The starting design is a nanobody that sits against a helix and adjoining loop of a stress-response A/B barrel domain-containing protein from Thalassospira. The structures here are computed, and every change in binding is a prediction, not a measurement.

Target: MIRHIVLVQVPYHADLAERDNVFALLKEIALKTPGMVAFSGGRNLEKDGLHQGFTHAFTIDFIDIAAKNDYLSSLDQNNTGNRLVKLAEGGLGGILVMNMEVDPAGPAESAEPTGAERPRKLQASWG

Starting nanobody: QVQLQESGGGLVQAGGSLRLSCAASGNSDALAKLGWYRQAPGKEREFVAAITLDGSAAFADSVKGRFTISRDNAKNTVYLQMNSLKPEDTAVYYCASGVREYWGQGTQVTVSS

A model of the two together, with the target as the first chain:
Amino acid sequence: MIRHIVLVQVPYHADLAERDNVFALLKEIALKTPGMVAFSGGRNLEKDGLHQGFTHAFTIDFIDIAAKNDYLSSLDQNNTGNRLVKLAEGGLGGILVMNMEVDPAGPAESAEPTGAERPRKLQASWG
Amino acid sequence: QVQLQESGGGLVQAGGSLRLSCAASGNSDALAKLGWYRQAPGKEREFVAAITLDGSAAFADSVKGRFTISRDNAKNTVYLQMNSLKPEDTAVYYCASGVREYWGQGTQVTVSS
Repeated sequence: MIRHIVLVQVPYHADLAERDNVFALLKEIALKTPGMVAFSGGRNLEKDGLHQGFTHAFTIDFIDIAAKNDYLSSLDQNNTGNRLVKLAEGGLGGILVMNMEVDPAGPAESAEPTGAERPRKLQASWG
Repeated sequence: QVQLQESGGGLVQAGGSLRLSCAASGNSDALAKLGWYRQAPGKEREFVAAITLDGSAAFADSVKGRFTISRDNAKNTVYLQMNSLKPEDTAVYYCASGVREYWGQGTQVTVSS
């Protein structure tokens, strides 16, 4: 399985309606892409300076690299990729993309120790 | 291995409603996204709607606002509620995995004017 990770620097002065529309379209196109498994996204909650200016992120899990490439082709055909670039701080310079191979059934990603004082989501994000 | 069984098709007058059901079983990754495609006579099969385990849904533009999709994750059953039906909605409707290429046998929907 391929995990497609996108981090975006959205400037403070960005058009909030356009921001929301672009992210909604990215999700809608993913949902319509054969071989797409899951979509997650949101604001970066990091406050301690390790954010490198990235304000938003989303992840898309694909069954294989071919499905991820089909998604990217759909973004180009719909001009949604260009709208994301225009939204981002400094264009392409405000976008970071990572594609990694993941095991869909990996027990380490599903395991959470009980009794931790901080949210389990933070611990799950460490992997 | 995925099994998909559609039901709920039939004949309905324009402006009417139908609810399609799809019982699904198989690998958990194949069931992560379930949906509906349709094929009218002489046309290519087209996307109608899809829904993920967390309830996120997408629709073809031609059905937005008229169709809704839901799923019961405990039963692995997906429902397509079709309202304000038009003659151009006449097709065979296929339940499908949106992750792998698995298809049901289809159920006929016929909308008369």

Numbering runs sequentially along each chain, not by an antibody scheme. The nanobody's K33, in CDR1, hydrogen-bonds to the backbone of target L31, T33 and M36. CDR2 covers target K27, L31 and K32, while CDR3 meets target G35, V37 and I63. From the framework, F47 rests on target K32 and K64 forms a salt bridge with target E28, although D61 and K64 also lie near like charges.

Each step alters the parent, the best design so far. Substitutions always refer to the nanobody.

The first step, S56F/G98D, is predicted to diminish binding sharply. In CDR2, S56 hydrogen-bonds to target K27 and touches L31; in CDR3, G98 makes a backbone hydrogen bond with target G35. The variant cannot be placed reliably, and neither substitution can be blamed alone.

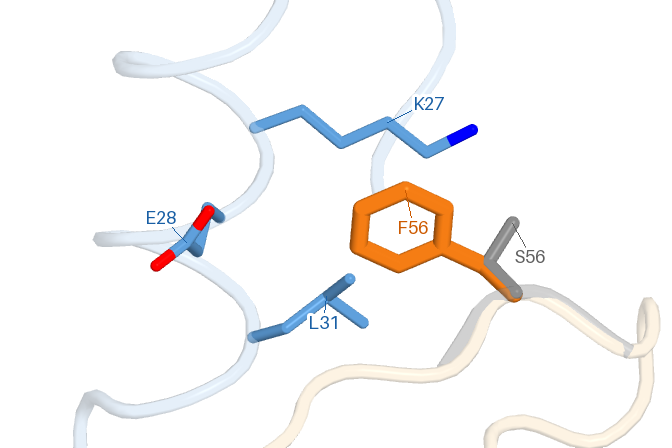
S56F overlaid on the parent's pose near target K27, E28 and L31, with the old side chain gray, the new one orange and target residues blue. Only one of the repeated predictions is pictured each time, with dashes for its possible hydrogen bonds; the description keeps to bonds found in a majority of the models.

With V99L in CDR3, predicted binding is reduced. Valine lies against target V37 and I63, whereas leucine keeps only I63. The nanobody shifts and picks up contacts elsewhere, but the shorter side chain seems to fit this hydrophobic patch better.

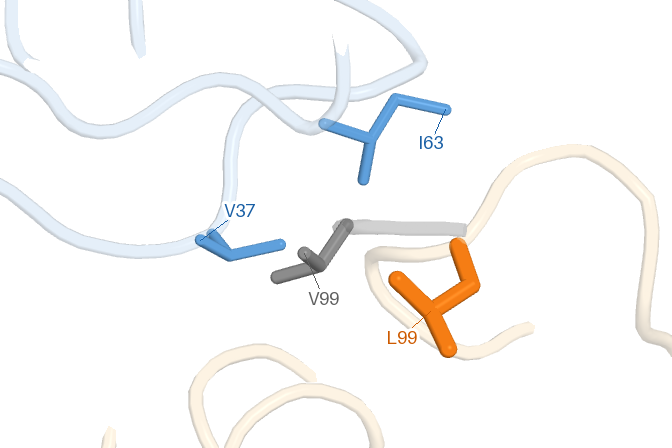
V99L beside target V37 and I63, with the parent overlaid on the new pose.

T52A, in CDR2, also lowers predicted binding. Threonine and alanine both merely graze target L31, so the cost may be indirect: the pose moves, and L31 loses its contact with nanobody S56 while gaining one with K33.

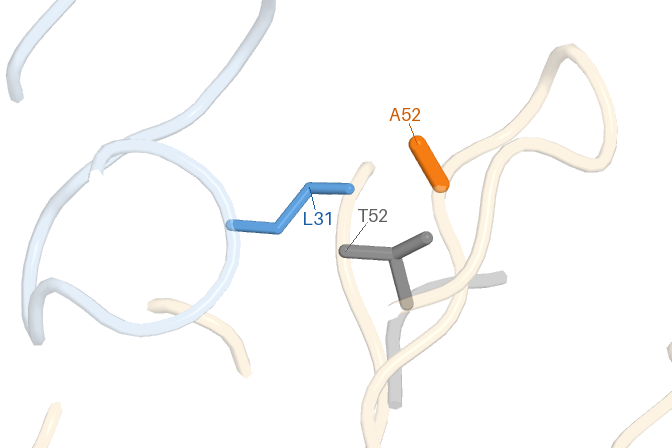
T52A next to target L31.

R100E is predicted to diminish binding greatly. The CDR3 arginine leans on target I63, and with glutamate no dependable pose emerges. The shorter side chain, the reversed charge or both could be responsible.

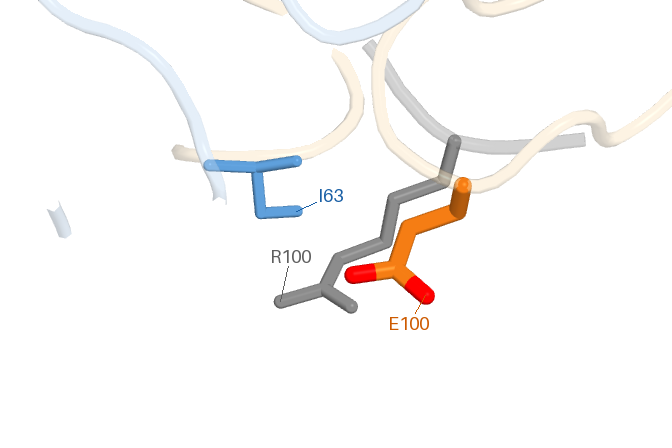
R100E on the parent's pose, near target I63.

With A58P in CDR2, predicted binding falls steeply. Alanine nestles against L31 and K32 on the target helix. The proline variant has no reliable placement, perhaps because its ring crowds the helix or strains the nanobody's backbone.

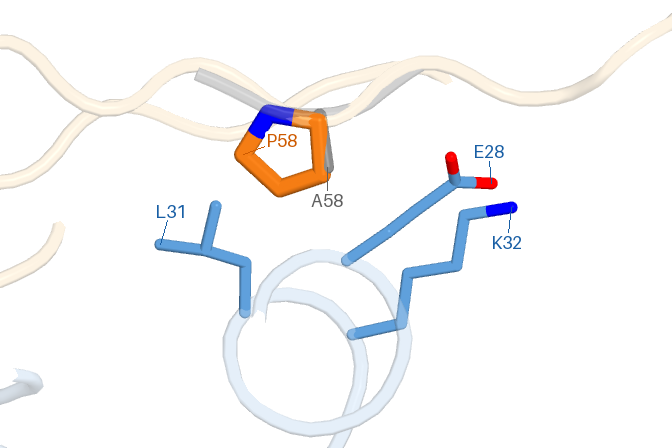
A58P on the parent's pose, with target E28, L31 and K32.

A58Q likewise leaves predicted binding much reduced, again without a trustworthy pose. Glutamine lacks proline's backbone constraints, so a simpler reading of both results is that target L31 and K32 leave little room beyond a methyl group.

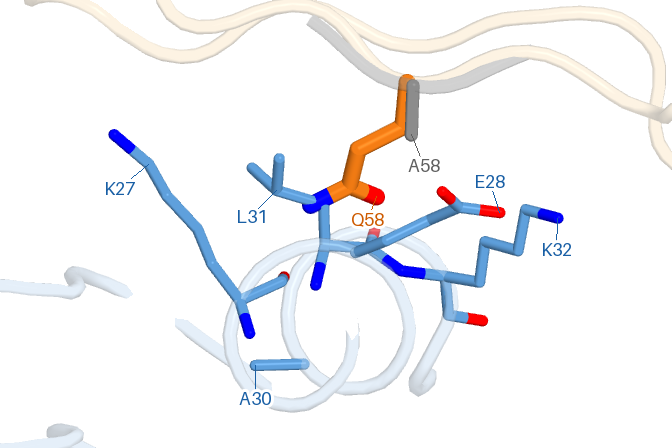
A58Q on the parent's pose, among target K27, E28, A30, L31 and K32.

S56D is predicted to boost binding. Where serine offers target K27 a hydrogen bond, aspartate forms salt bridges with target K27 and K121 and still touches L31. Nearby, nanobody D54 gains a salt bridge to target R118 and a contact with K121. Negative charge appears to suit this basic patch, and the S56D design becomes the parent.

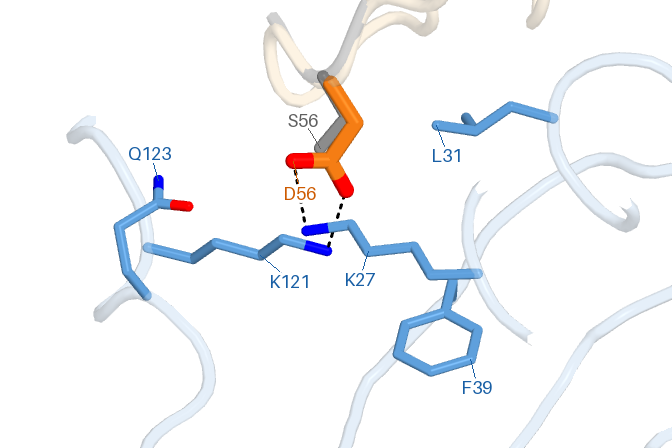
S56D with target K27, L31, F39, K121 and Q123, the earlier binder overlaid on the new pose.

After T52S/G98E, predicted binding is strongly reduced. Locally little changes: position 52 still brushes target L31, and E98 keeps the backbone bond to target G35. The pose shifts and nanobody D54 loses its bridge to target R118, but the contacts do not explain so large a drop or single out either substitution.

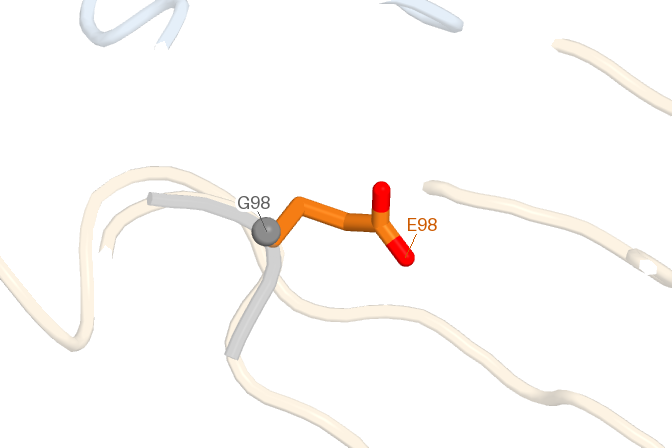
The G98E substitution in close-up.

V99L, now alongside D56, again diminishes predicted binding. Leucine once more holds target I63 and gives up V37 as the nanobody moves. New hydrogen bonds from CDR1 to the backbone of target A105 apparently do not compensate, and the bridge to target R118 is lost too.

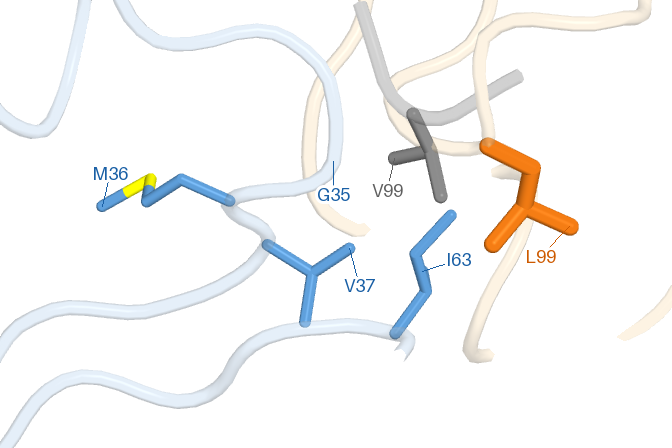
V99L among target G35, M36, V37 and I63.

A58G cuts predicted binding heavily. Without the methyl group, packing against target L31 and K32 dwindles to a faint touch on L31, the pose slips, and the bridge to target R118 breaks. With proline and glutamine also disfavored, this suggests a space sized for alanine.

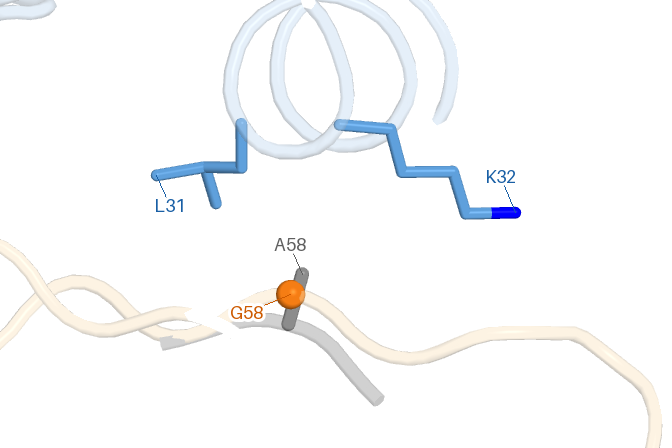
A58G facing target L31 and K32.

D56G is predicted to weaken binding severely. Glycine has no side chain to pair with target K27 and K121 or rest on L31, and the variant finds no convincing pose. This supports the idea that the aspartate helps anchor CDR2.

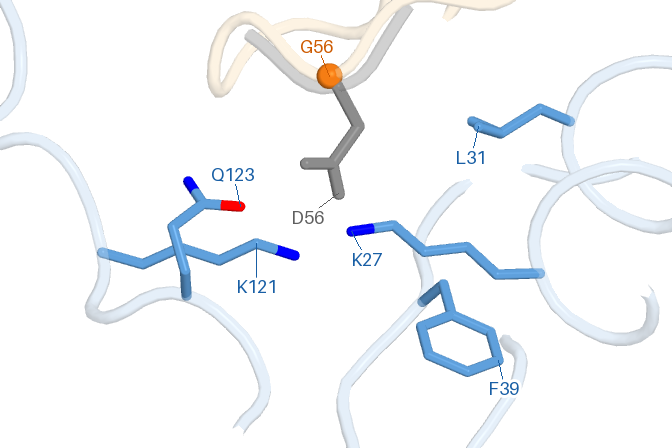
D56G on the parent's pose, with target K27, L31, F39, K121 and Q123.

With A57L in CDR2, predicted binding is reduced. Alanine hardly reaches target L31 and leucine does no more, so the extra bulk buys no packing. The bridge from nanobody D54 to target R118 disappears, which may contribute.

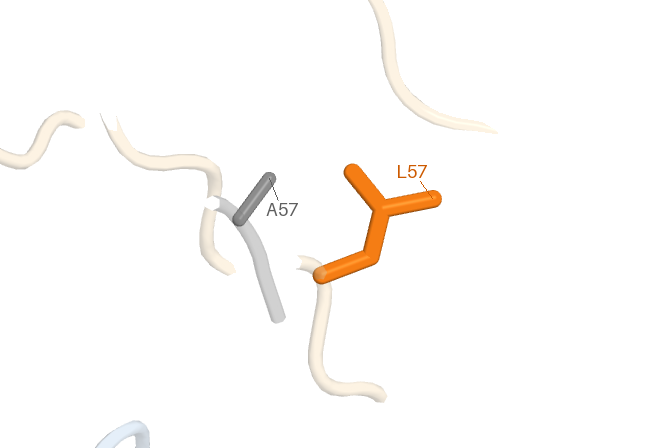
The A57L substitution in close-up.

With D29E/G98A, predicted binding is improved. In CDR1, position 29 moves from target I63 to P104. In CDR3, position 98 trades its backbone bond to target G35 for glancing contact with G35, M36, V37 and I63. As the pose shifts, nanobody A32 takes over from V99 on target V37, R100 leaves target I63 for P34 and G35, and the bridge to target R118 is lost, so that bridge looks dispensable. The gain may come from this reseating, and neither substitution can claim it alone. Both join S56D in the new parent.

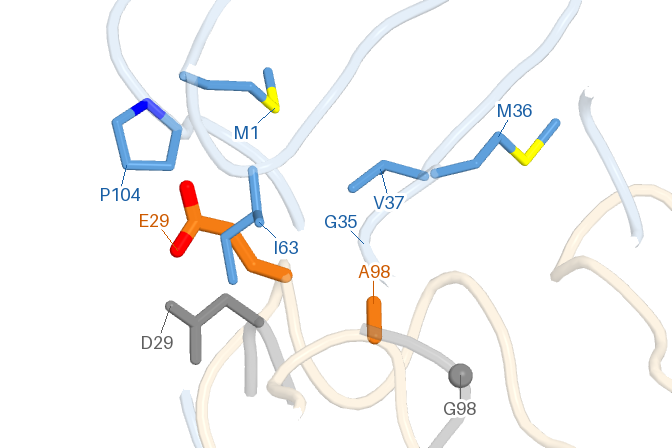
D29E and G98A with target M1, G35, M36, V37, I63 and P104.

G26D/F59I is predicted to diminish binding. Position 26, in CDR1, has no lasting target contact before or after. In CDR2, the backbone of F59 hydrogen-bonds to target K32 and that of I59 does not; nanobody R100 also leaves target G35. The aromatic ring may hold its backbone in place, though G26D could share the blame.

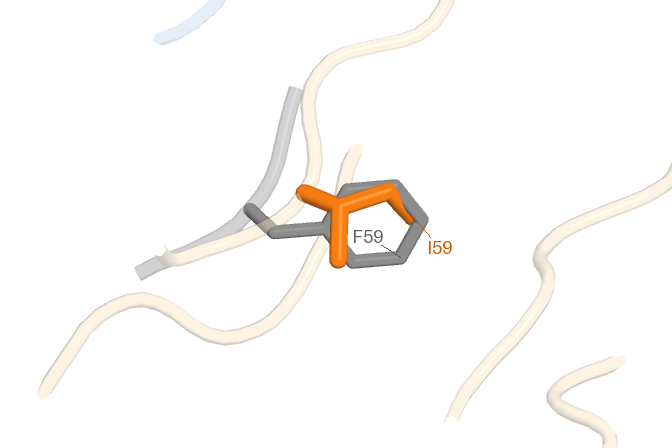
The F59I substitution in close-up.

Predicted binding also drops with S28T/D56L. Leucine keeps the contact with target L31 but cannot form the salt bridge to K27. In CDR1, threonine only skims target P107, where serine sits snugly, and nanobody R100 again loses target G35. The missing charge is a plausible cause, but the pair does not isolate it.

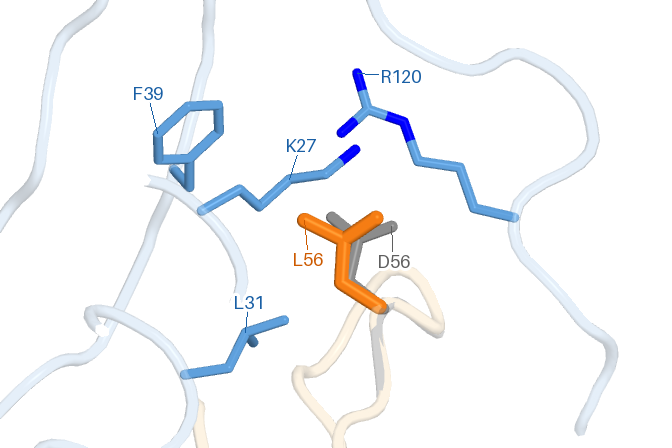
D56L with target K27, L31, F39 and R120, the parent overlaid on the new pose.

R100I brings a large fall in predicted binding. In this parent the arginine lies along target P34 and G35 and forms a salt bridge with target D64. Isoleucine yields no credible pose. Like glutamate earlier, it lacks arginine's reach and positive charge, either of which may matter.

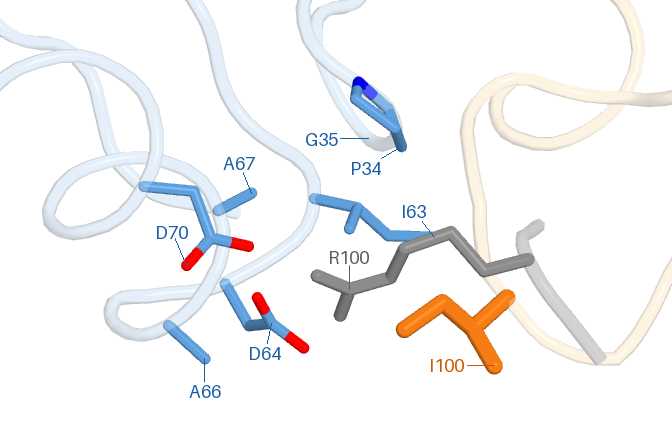
R100I on the parent's pose, with target residues including P34, G35, I63 and D64.

A50F, in CDR2, is predicted to diminish binding substantially. Neither side chain makes more than slight contact with target L31, yet nanobody R100 loses both target G35 and its bridge to D64. The large ring may disturb how the nanobody's own loops sit.

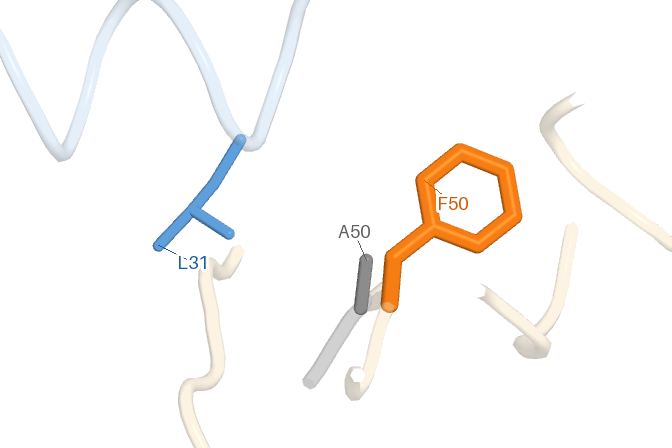
A50F near target L31.

With T52I, predicted binding is essentially unchanged. Isoleucine keeps the contact threonine makes with target M36 in this parent and adds L31, while nanobody R100 slips off target G35. Gain and loss may cancel, and the parent is retained.

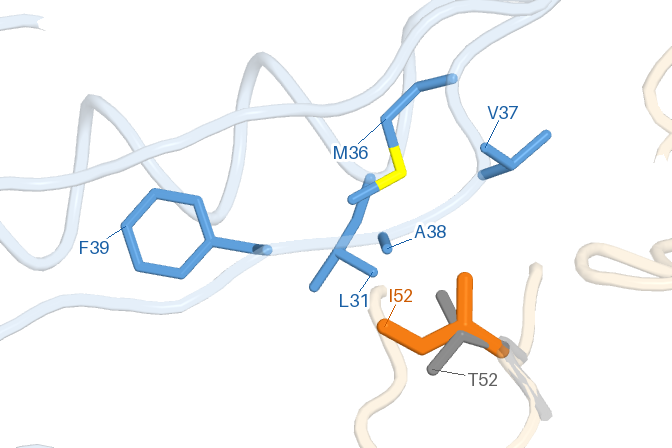
T52I with target L31, M36, V37, A38 and F39, the parent overlaid on the new pose.

The best design is therefore D29E/S56D/G98A. Its predicted binding is greatly improved over the start, and its interface is modelled with confidence.

Final nanobody: QVQLQESGGGLVQAGGSLRLSCAASGNSEALAKLGWYRQAPGKEREFVAAITLDGDAAFADSVKGRFTISRDNAKNTVYLQMNSLKPEDTAVYYCASAVREYWGQGTQVTVSS

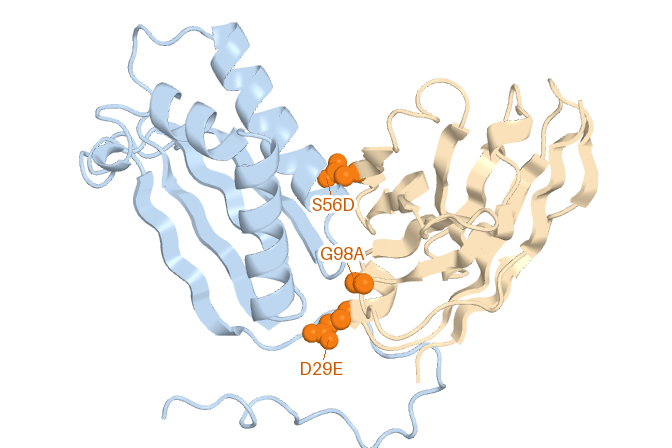
The final complex, with the target pale blue, the nanobody pale orange and the side chains that differ from the start as orange spheres.

For this target, the predictions favor a binder that fits closely around target L31 through V37, with complementary charges on either side. That means aspartate at nanobody position 56 for target K27, and arginine at 100 for target P34, G35 and D64. They prefer alanine at 58 against the helix and valine over leucine at 99 beside target I63, while 52 accepts the beta-branched threonine or isoleucine. Nanobody E29 and A98 are favored as a pair. Nanobody K33, F47, F59 and K64 hold their contacts in both the starting and final designs, though none is tested alone.

The predictions argue against growing or shrinking position 58, stripping the charge from 56 or 100, trimming 52 to alanine, and adding bulk at 50 or 57, where the larger side chains find no extra target surface.